Nanobody mutations against a rubrerythrin family protein

The surface this nanobody covers is mostly the side of a helix, with arginine and glutamine set among hydrophobic side chains, together with the proline-rich loop that follows. It belongs to the target, a rubrerythrin family protein from Bacillota. All structures and binding effects here are computed, so experiments could show something different.

Target sequence: MLSGGVKMFTDFNKFIMDLQTAINGESEAIEFYNKLLEIAPCEEARDFIRHIRDDEMKHYRMFTQLYISLCGRPPVVMEPQVRVTEFCRDVKKAVKDELEAAELYRSMLLSTTNMRIRDIMFETMTDEMEHATRLTFIYSMSDCHEPECETGTN

Starting nanobody, numbered sequentially along the chain rather than by an antibody scheme: EVQLVESGGGLVQPGGSLRLSCAASGVTFSDHDVGWFRQAPGKGREFVATHMREGGEGRTNYADSVKGRFTISRDNAGNSVYLQMNSLRAEDTAVYYCLFWRMDDERPYLYLFYWGQGTQVTVSS

Modelled complex:
Amino acid sequence: MLSGGVKMFTDFNKFIMDLQTAINGESEAIEFYNKLLEIAPCEEARDFIRHIRDDEMKHYRMFTQLYISLCGRPPVVMEPQVRVTEFCRDVKKAVKDELEAAELYRSMLLSTTNMRIRDIMFETMTDEMEHATRLTFIYSMSDCHEPECETGTN
Amino acid sequence: EVQLVESGGGLVQPGGSLRLSCAASGVTFSDHDVGWFRQAPGKGREFVATHMREGGEGRTNYADSVKGRFTISRDNAGNSVYLQMNSLRAEDTAVYYCLFWRMDDERPYLYLFYWGQGTQVTVSS
């Protein structure tokens, strides 16, 4: 629901679509990290992954609350289809996914003048950047050694 | 079985006050985020206020049209959420609904949503 005569969004419909994308991504991330915990190699890695998973649950709650407040109804969320089978590869994938989420959340922050929504997007964007750092650290400490770039390492 | 029952609606003059209650049964109330929504005749459901179960001072949020007049609060021991409505105006006339939601225990990537039946608030001279 929009305030009459006050433009709070560059494009409200796009913001709602992006918010739905964010909610779906957070639900997938929760399932992903729950499964990643099952194959983590040590307690320090598990501690970092739990922290990330707990943040994703926080994000999911914040975005769902925001969606309900903007749309007057709960979002529809489909069951995630997530496979986690190999720790090093899946952590590397997670780094990339966290960076892409941070980029999405930044674009959503920049698309609104509502200060509370901007605070939400800032908190979640910076959390995703922190997560990418935590995952990179886990990768380096877990003996995950692959050729860095396939085009120049042979 | 989860049940949410709103109460406290009624007829009130402009400038008056009402306190709405939403009592929950069949759930551990402290595990839920809660909110109030309203629907005037012929209009869509409109956000009024939310209260998240965690997160400090920034965990309440209000629609611009009610800020400074309405206050959401919760009583976890009494399994209830409240909406104190002051300085009521004719445009506040609506059916008010509470909404509870939380992550599913077995599938934490899903939310369970529960709506109350609604209580009528009428503000007229």
């Amino acid at each position: 629901m929009l305030s009459g005569g006050v433009k709070m969004f560059t494009d409200f419909n796009k913001f709602i679509m992006d918010l739905q994308t964010a909610i779906n991504g957070e639900s997938e991330a929760i399932e992903f990290y729950n499964k990643l915990l099952e194959i983590a190699p040590c307690e320090e890695a598990r501690d970092f992954i739990r922290h990330i998973r707990d943040d994703e649950m926080k994000h999911y709650r914040m975005f769902t609350q925001l969606y309900i407040s903007l749309c007057g109804r709960p979002p529809v969320v489909m069951e995630p289809q997530v496979r986690v089978t190999e720790f090093c590869r899946d952590v590397k994938k997670a780094v990339k996914d966290e960076l892409e989420a941070a980029e999405l959340y930044r674009s959503m922050l920049l698309s609104t003048t509502n200060m509370r929504i901007r605070d939400i997007m800032f908190e979640t964007m910076t959390d995703e950047m922190e997560h990418a750092t935590r995952l990179t650290f886990i990768y380096s400490m877990s003996d995950c050694h692959e050729p860095e770039c396939e085009t120049g390492t042979n | 079985e989860v049940q949410l029952v709103e109460s406290g609606g009624g007829l009130v003059q402009p400038g008056g006050s009402l306190r709405l209650s939403c009592a929950a049964s069949g759930v551990t109330f402290s595990d839920h985020d809660v909110g109030w929504f309203r629907q005037a005749p012929g209009k869509g459901r409109e956000f009024v206020a939310t209260h998240m179960r965690e997160g400090g001072e920034g965990r309440t949020n209000y629609a611009d049209s009610v800020k400074g007049r309405f206050t959401i609060s919760r009583d976890n021991a009494g399994n209830s959420v409240y909406l104190q409505m002051n300085s009521l105006r004719a445009e506040d006339t609506a059916v008010y609904y509470c909404l509870f939601w939380r992550m599913d225990d077995e599938r934490p990537y899903l939310y369970l949503f529960y709506w109350g039946q609604g209580t009528q608030v009428t503000v007229s001279s």

Each design is made from the best one so far, called the parent sequence, and compared with it.

The first design carries Y111I in CDR3, where the binder's Tyr111 lies against the target's Tyr60, Arg61 and Thr64. The predicted change in binding is an increase, and Y111I enters the parent sequence. Ile111 keeps Tyr60 and Thr64 and trades Arg61 for the target's Pro75, so a compact side chain may fit better between helix and loop. Elsewhere, binder Arg59 gains a salt bridge to target Glu123, although binder Glu57 also brings a like charge near it.

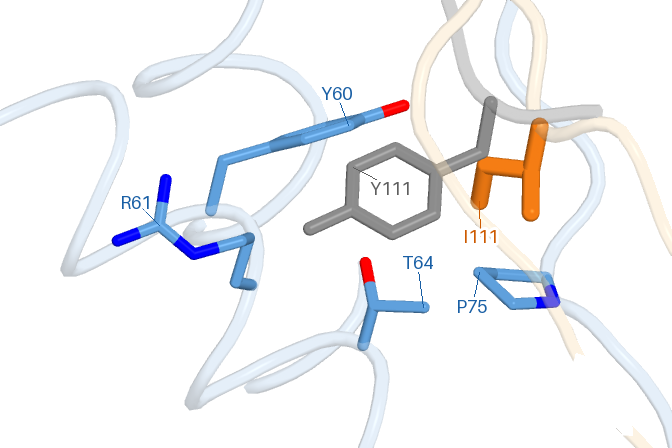
Y111I beside target Tyr60, Arg61, Thr64 and Pro75, with the old side chain gray, the new one orange and target residues blue. The close-ups each come from a single predicted structure, whose polar contacts are dashed; the text follows the consensus of the predictions, so the two can differ.

Y109M replaces a CDR3 tyrosine that rests on the target's Met78, Glu79 and Pro80 and makes a backbone hydrogen bond to its Tyr60. The variant's predicted affinity falls sharply, and Tyr109 stays. No reliable bound arrangement emerges. A flexible methionine may be a poor substitute for a flat ring against this loop.

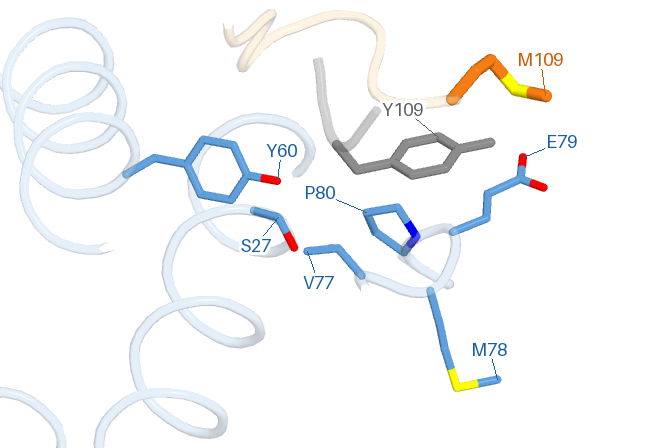
Y109M laid onto the parent's pose, near target Tyr60 and Val77 through Pro80.

W101L shrinks the CDR3 tryptophan that contacts the target's Gln65 and Ile68. Relative to the parent sequence, the modelled interaction is weaker, so Trp101 remains. Leu101 reaches only Ile68. Binder Asp33 picks up Gln65, but binder residues 103, 109 and 111 each lose a contact, suggesting that the large indole both covers the helix and supports the rest of CDR3.

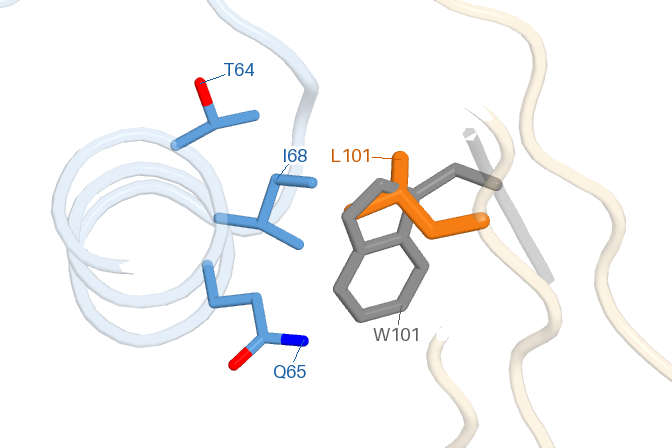
W101L with target Thr64, Gln65 and Ile68.

L99T alters a CDR3 leucine that only grazes the target's Ile68. Binding drops steeply in the model, and the mutation is discarded. The nanobody cannot be placed with confidence, and so slight an original contact hardly explains this. Perhaps the short, polar threonine leaves a gap at the base of CDR3.

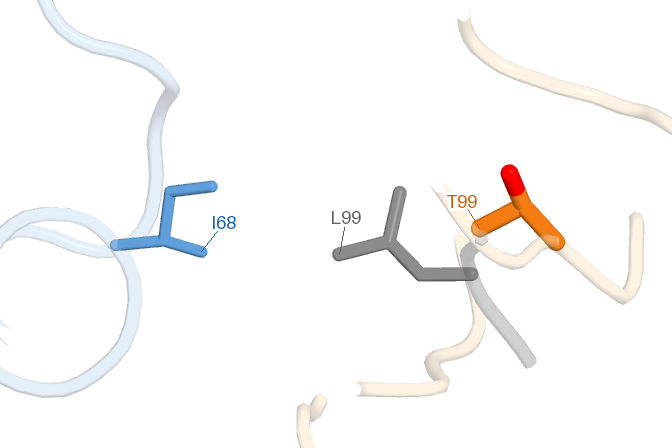
L99T with target Ile68.

The next design pairs M103F with D105A in CDR3. The binder's Met103 touches the target's Met57 and Tyr60, while its Asp105 has no consistent partner. The computed effect is a gain in binding, and both mutations are carried forward. Phe103 lies across target Tyr60, Arg61 and Thr64, and Ala105 remains unengaged. Binder Ile111 gives up Tyr60 and Thor64's patch of the helix, and binder Pro108 leaves target Ile30. The new ring plausibly covers the helix better, but neither mutation is tested alone, so neither can take the credit.

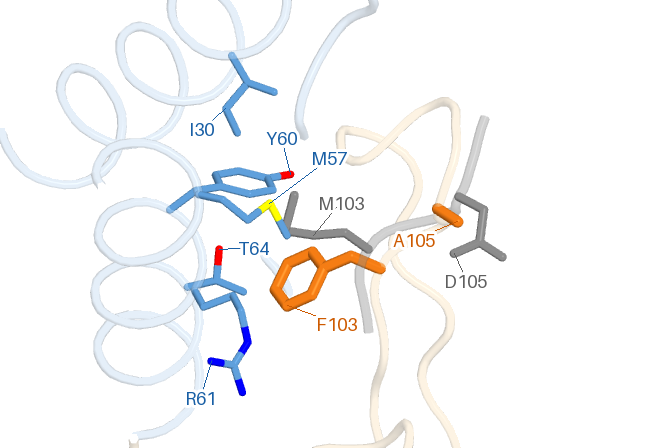
M103F and D105A with target Met57, Tyr60, Arg61 and Thr64.

R107W puts tryptophan in place of a CDR3 arginine that has no lasting contact with the target. Predicted affinity decreases greatly, and the parent sequence stands. There is no dependable complex to inspect, and the parent's contacts do not explain the loss.

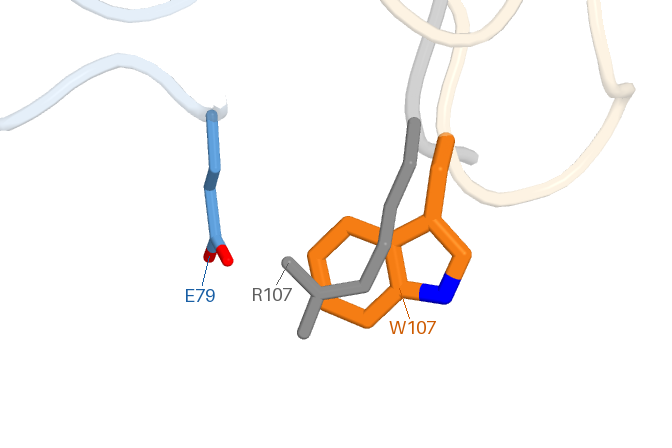
R107W with target Glu79.

P108M changes a CDR3 proline that sits against the target's Met57 and Tyr60, with a backbone hydrogen bond to the latter. Compared with the parent sequence, the computed interaction is far weaker, so proline is retained. Met108 keeps these contacts and adds target Ile30, while binder Met52 loses target Met62. Those shifts offer little explanation, and proline's rigidity may instead be needed to shape the loop.

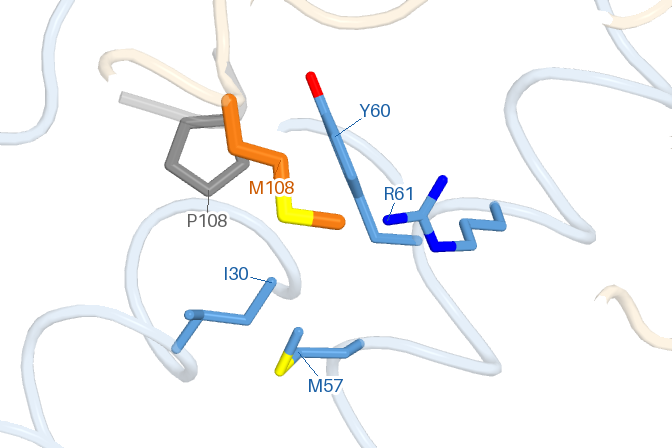
P108M with target Ile30, Met57, Tyr60 and Arg61.

In CDR2, M52R and E57G come together. The binder's Met52 leans on the target's Arg61 and Met62, and its Glu57 just brushes target Lys58. With this pair, modelled binding drops heavily, and neither is kept. No trustworthy pose is found. An arginine beside Arg61 could be repelled, and glycine could loosen the loop, but the two effects cannot be separated.

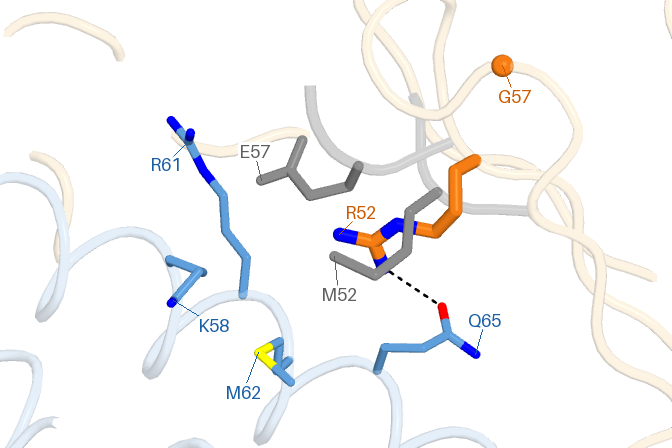
M52R and E57G with target Lys58, Arg61, Met62 and Gln65.

L99Y returns to the binder's Leu99 and its marginal contact with target Ile68. The prediction is a large increase in binding, and L99Y joins the parent sequence. Tyr99 packs against Ile68 and hydrogen bonds to target Gln65. Binder Arg45 also gains a hydrogen bond to the backbone of target Gly72, and binder Arg53 and Trp101 make new contacts with target Arg61. Threonine has a hydroxyl too, so reach is the likely difference: tyrosine's ring fills the space and carries its hydroxyl to a partner.

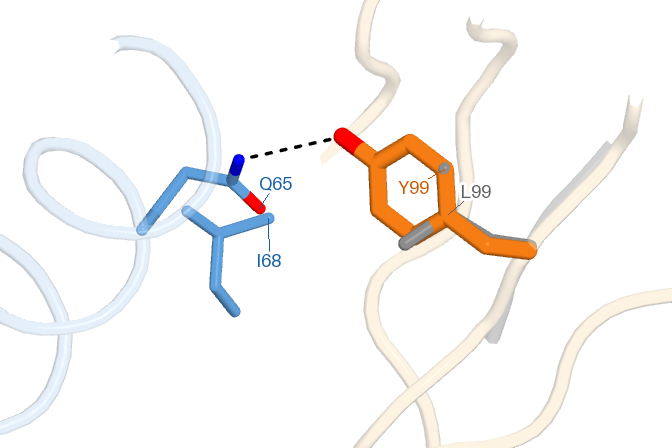
L99Y with target Gln65 and Ile68.

I111F restores a ring at the binder's Ile111, which now touches only target Pro75. The variant's expected affinity decreases, and isoleucine stays. Phe111 spreads over target Pro74, Pro75 and Val77, but binder Phe103 loses target Thr64. Since both tyrosine and phenylalanine trail isoleucine, a ring here may crowd its neighbors even while touching more of the target.

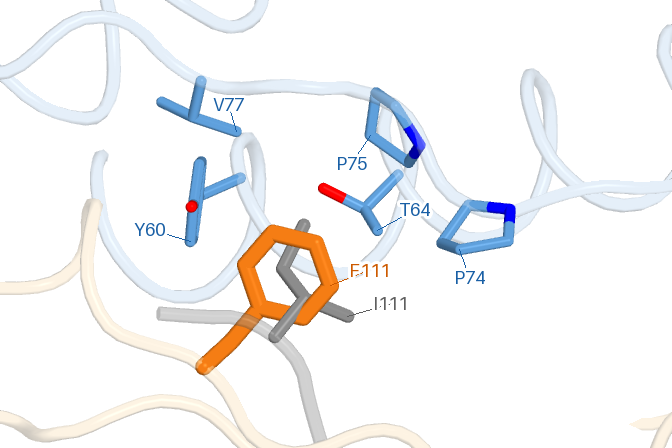
I111F with target Thr64, Pro74, Pro75 and Val77.

Y109W enlarges the binder's Tyr109, which now lies along the target loop from Val77 to Pro80. The modelled interaction is neither clearly stronger nor weaker, so the parent sequence is unchanged. Trp109 covers the same residues, which fits the idea that this loop needs an aromatic face and that either ring supplies one.

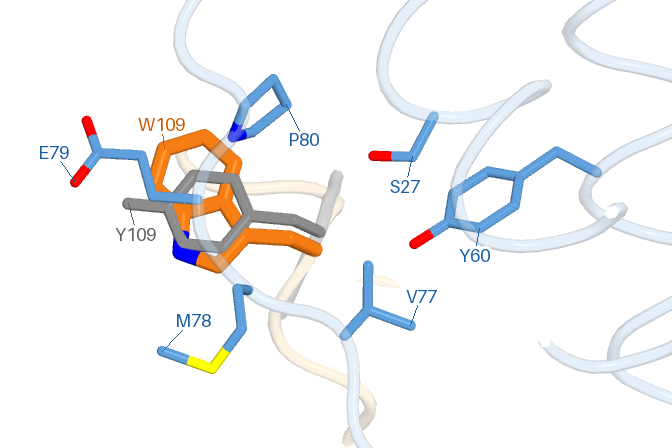
Y109W with target Val77, Met78, Glu79 and Pro80.

G58R adds a long, charged side chain at a CDR2 glycine that scarcely meets the target's Arg116. Binding holds about steady in the model, and the mutation is not adopted. Arg58 forms a salt bridge with target Glu123 and backbone-mediated hydrogen bonds with target Arg116 and Asp119. Meanwhile, target Arg61 gains a salt bridge with binder Glu54 but loses packing and a hydrogen bond with binder Arg53. The gains and losses may cancel.

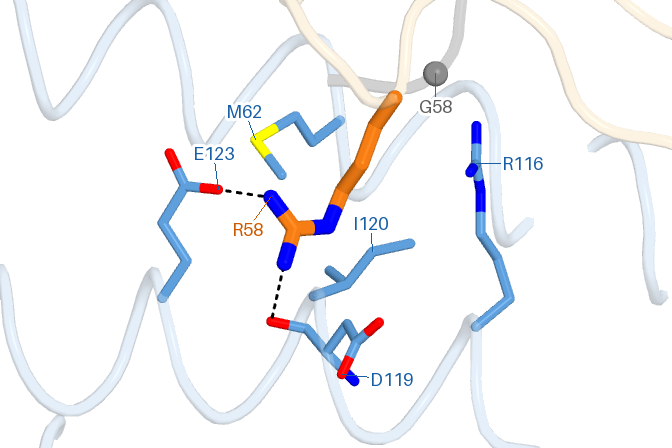
G58R with target Arg116, Asp119 and Glu123.

Y109K places a positive charge where the binder's Tyr109 covers target Val77, Met78, Glu79 and Pro80. The computed change is a large decrease in binding, and tyrosine is kept. Lys109 and binder Arg107 both form salt bridges with Glu79, but packing against Met78 and Pro80 disappears. As with methionine, losing the ring is the probable cost, and charge pairing does not appear to repay it.

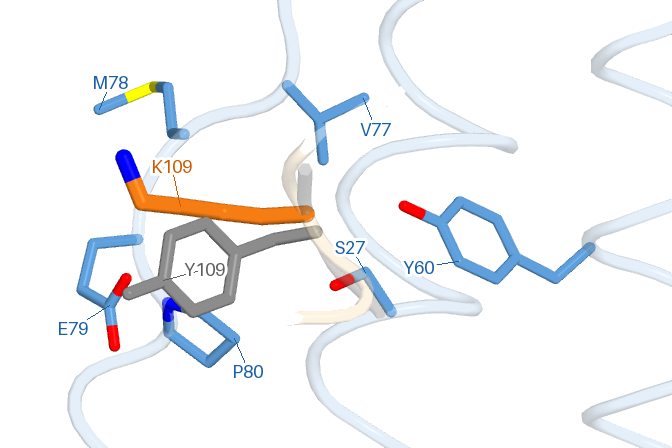
Y109K with target Val77, Met78, Glu79 and Pro80.

Another design combines D33N and F113E. In CDR1, Asp33 makes a salt bridge with target Arg61, and in CDR3, Phe113 rests on target Ile68 and Pro74. The variant's predicted affinity is much lower, and both mutations are dropped. Its placement on the target is uncertain. Neutralizing the salt bridge, putting a charge against a hydrophobic patch, or both could be responsible.

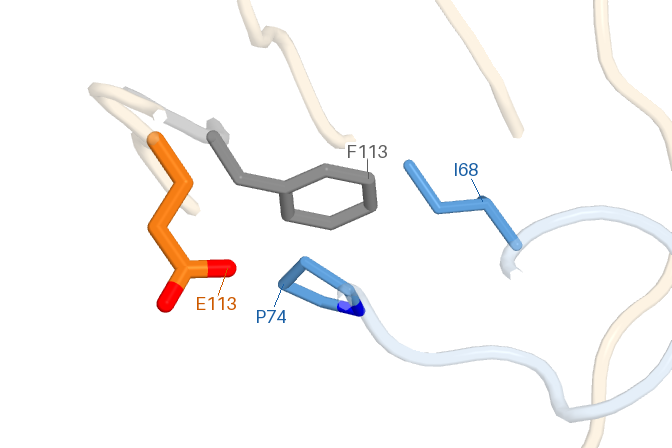
F113E with target Ile68 and Pro74.

E54D shortens a CDR2 glutamate that has no stable target contact in the parent sequence. The predicted interaction is about as strong as before, and Glu54 remains. Asp54 only skims target Arg61, so an exchange that preserves the charge at the edge of the interface probably matters little.

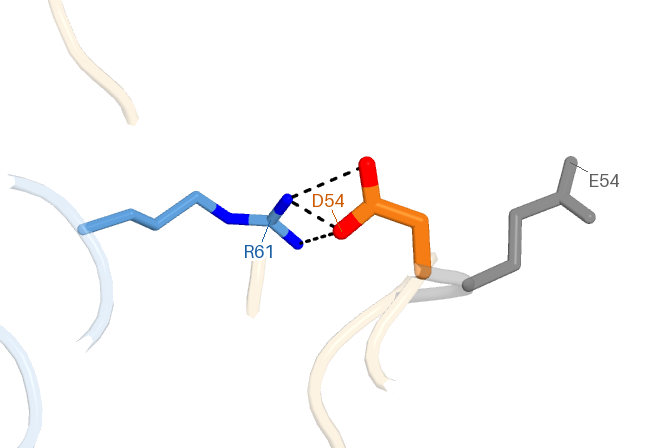
E54D with target Arg61.

The best design overall carries L99Y, M103F, D105A and Y111I. It is predicted to bind far better than the starting nanobody, and its interface is modelled with confidence.

Final sequence: EVQLVESGGGLVQPGGSLRLSCAASGVTFSDHDVGWFRQAPGKGREFVATHMREGGEGRTNYADSVKGRFTISRDNAGNSVYLQMNSLRAEDTAVYYCYFWRFDAERPYLILFYWGQGTQVTVSS

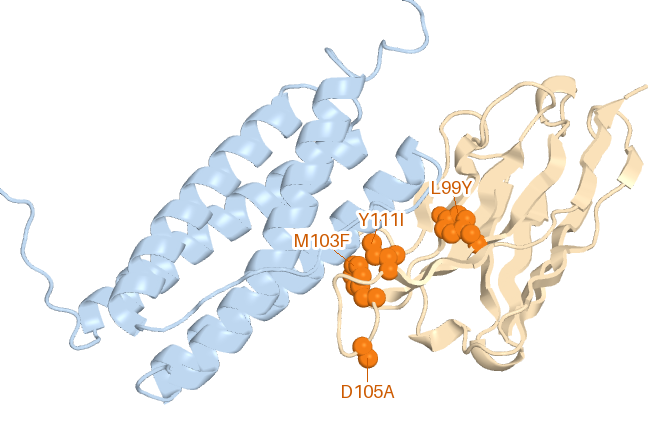
The final complex, with the target pale blue, the binder pale orange and side chains that differ from the start as orange spheres.

The predictions favor a binder that covers the target helix from Tyr60 to Ile68 with aromatic CDR3 side chains. Tyr99 and Trp101 each combine packing against target Ile68 with a hydrogen bond to target Gln65, and Phe103, introduced alongside Ala105, covers target Tyr60, Arg61 and Thor64. Against the target loop, they favor a compact isoleucine at binder position 111 and tyrosine or tryptophan at 109.

They also favor keeping the binder's Arg107 and Pro108 and, on the less direct evidence of paired mutations, its Asp33 and Met52 beside target Arg61 and its Phe113 on target Ile68 and Pro74. They disfavor smaller side chains at binder positions 99 and 101, a ring at 111, and flexible chains at 109, even when these add a salt bridge.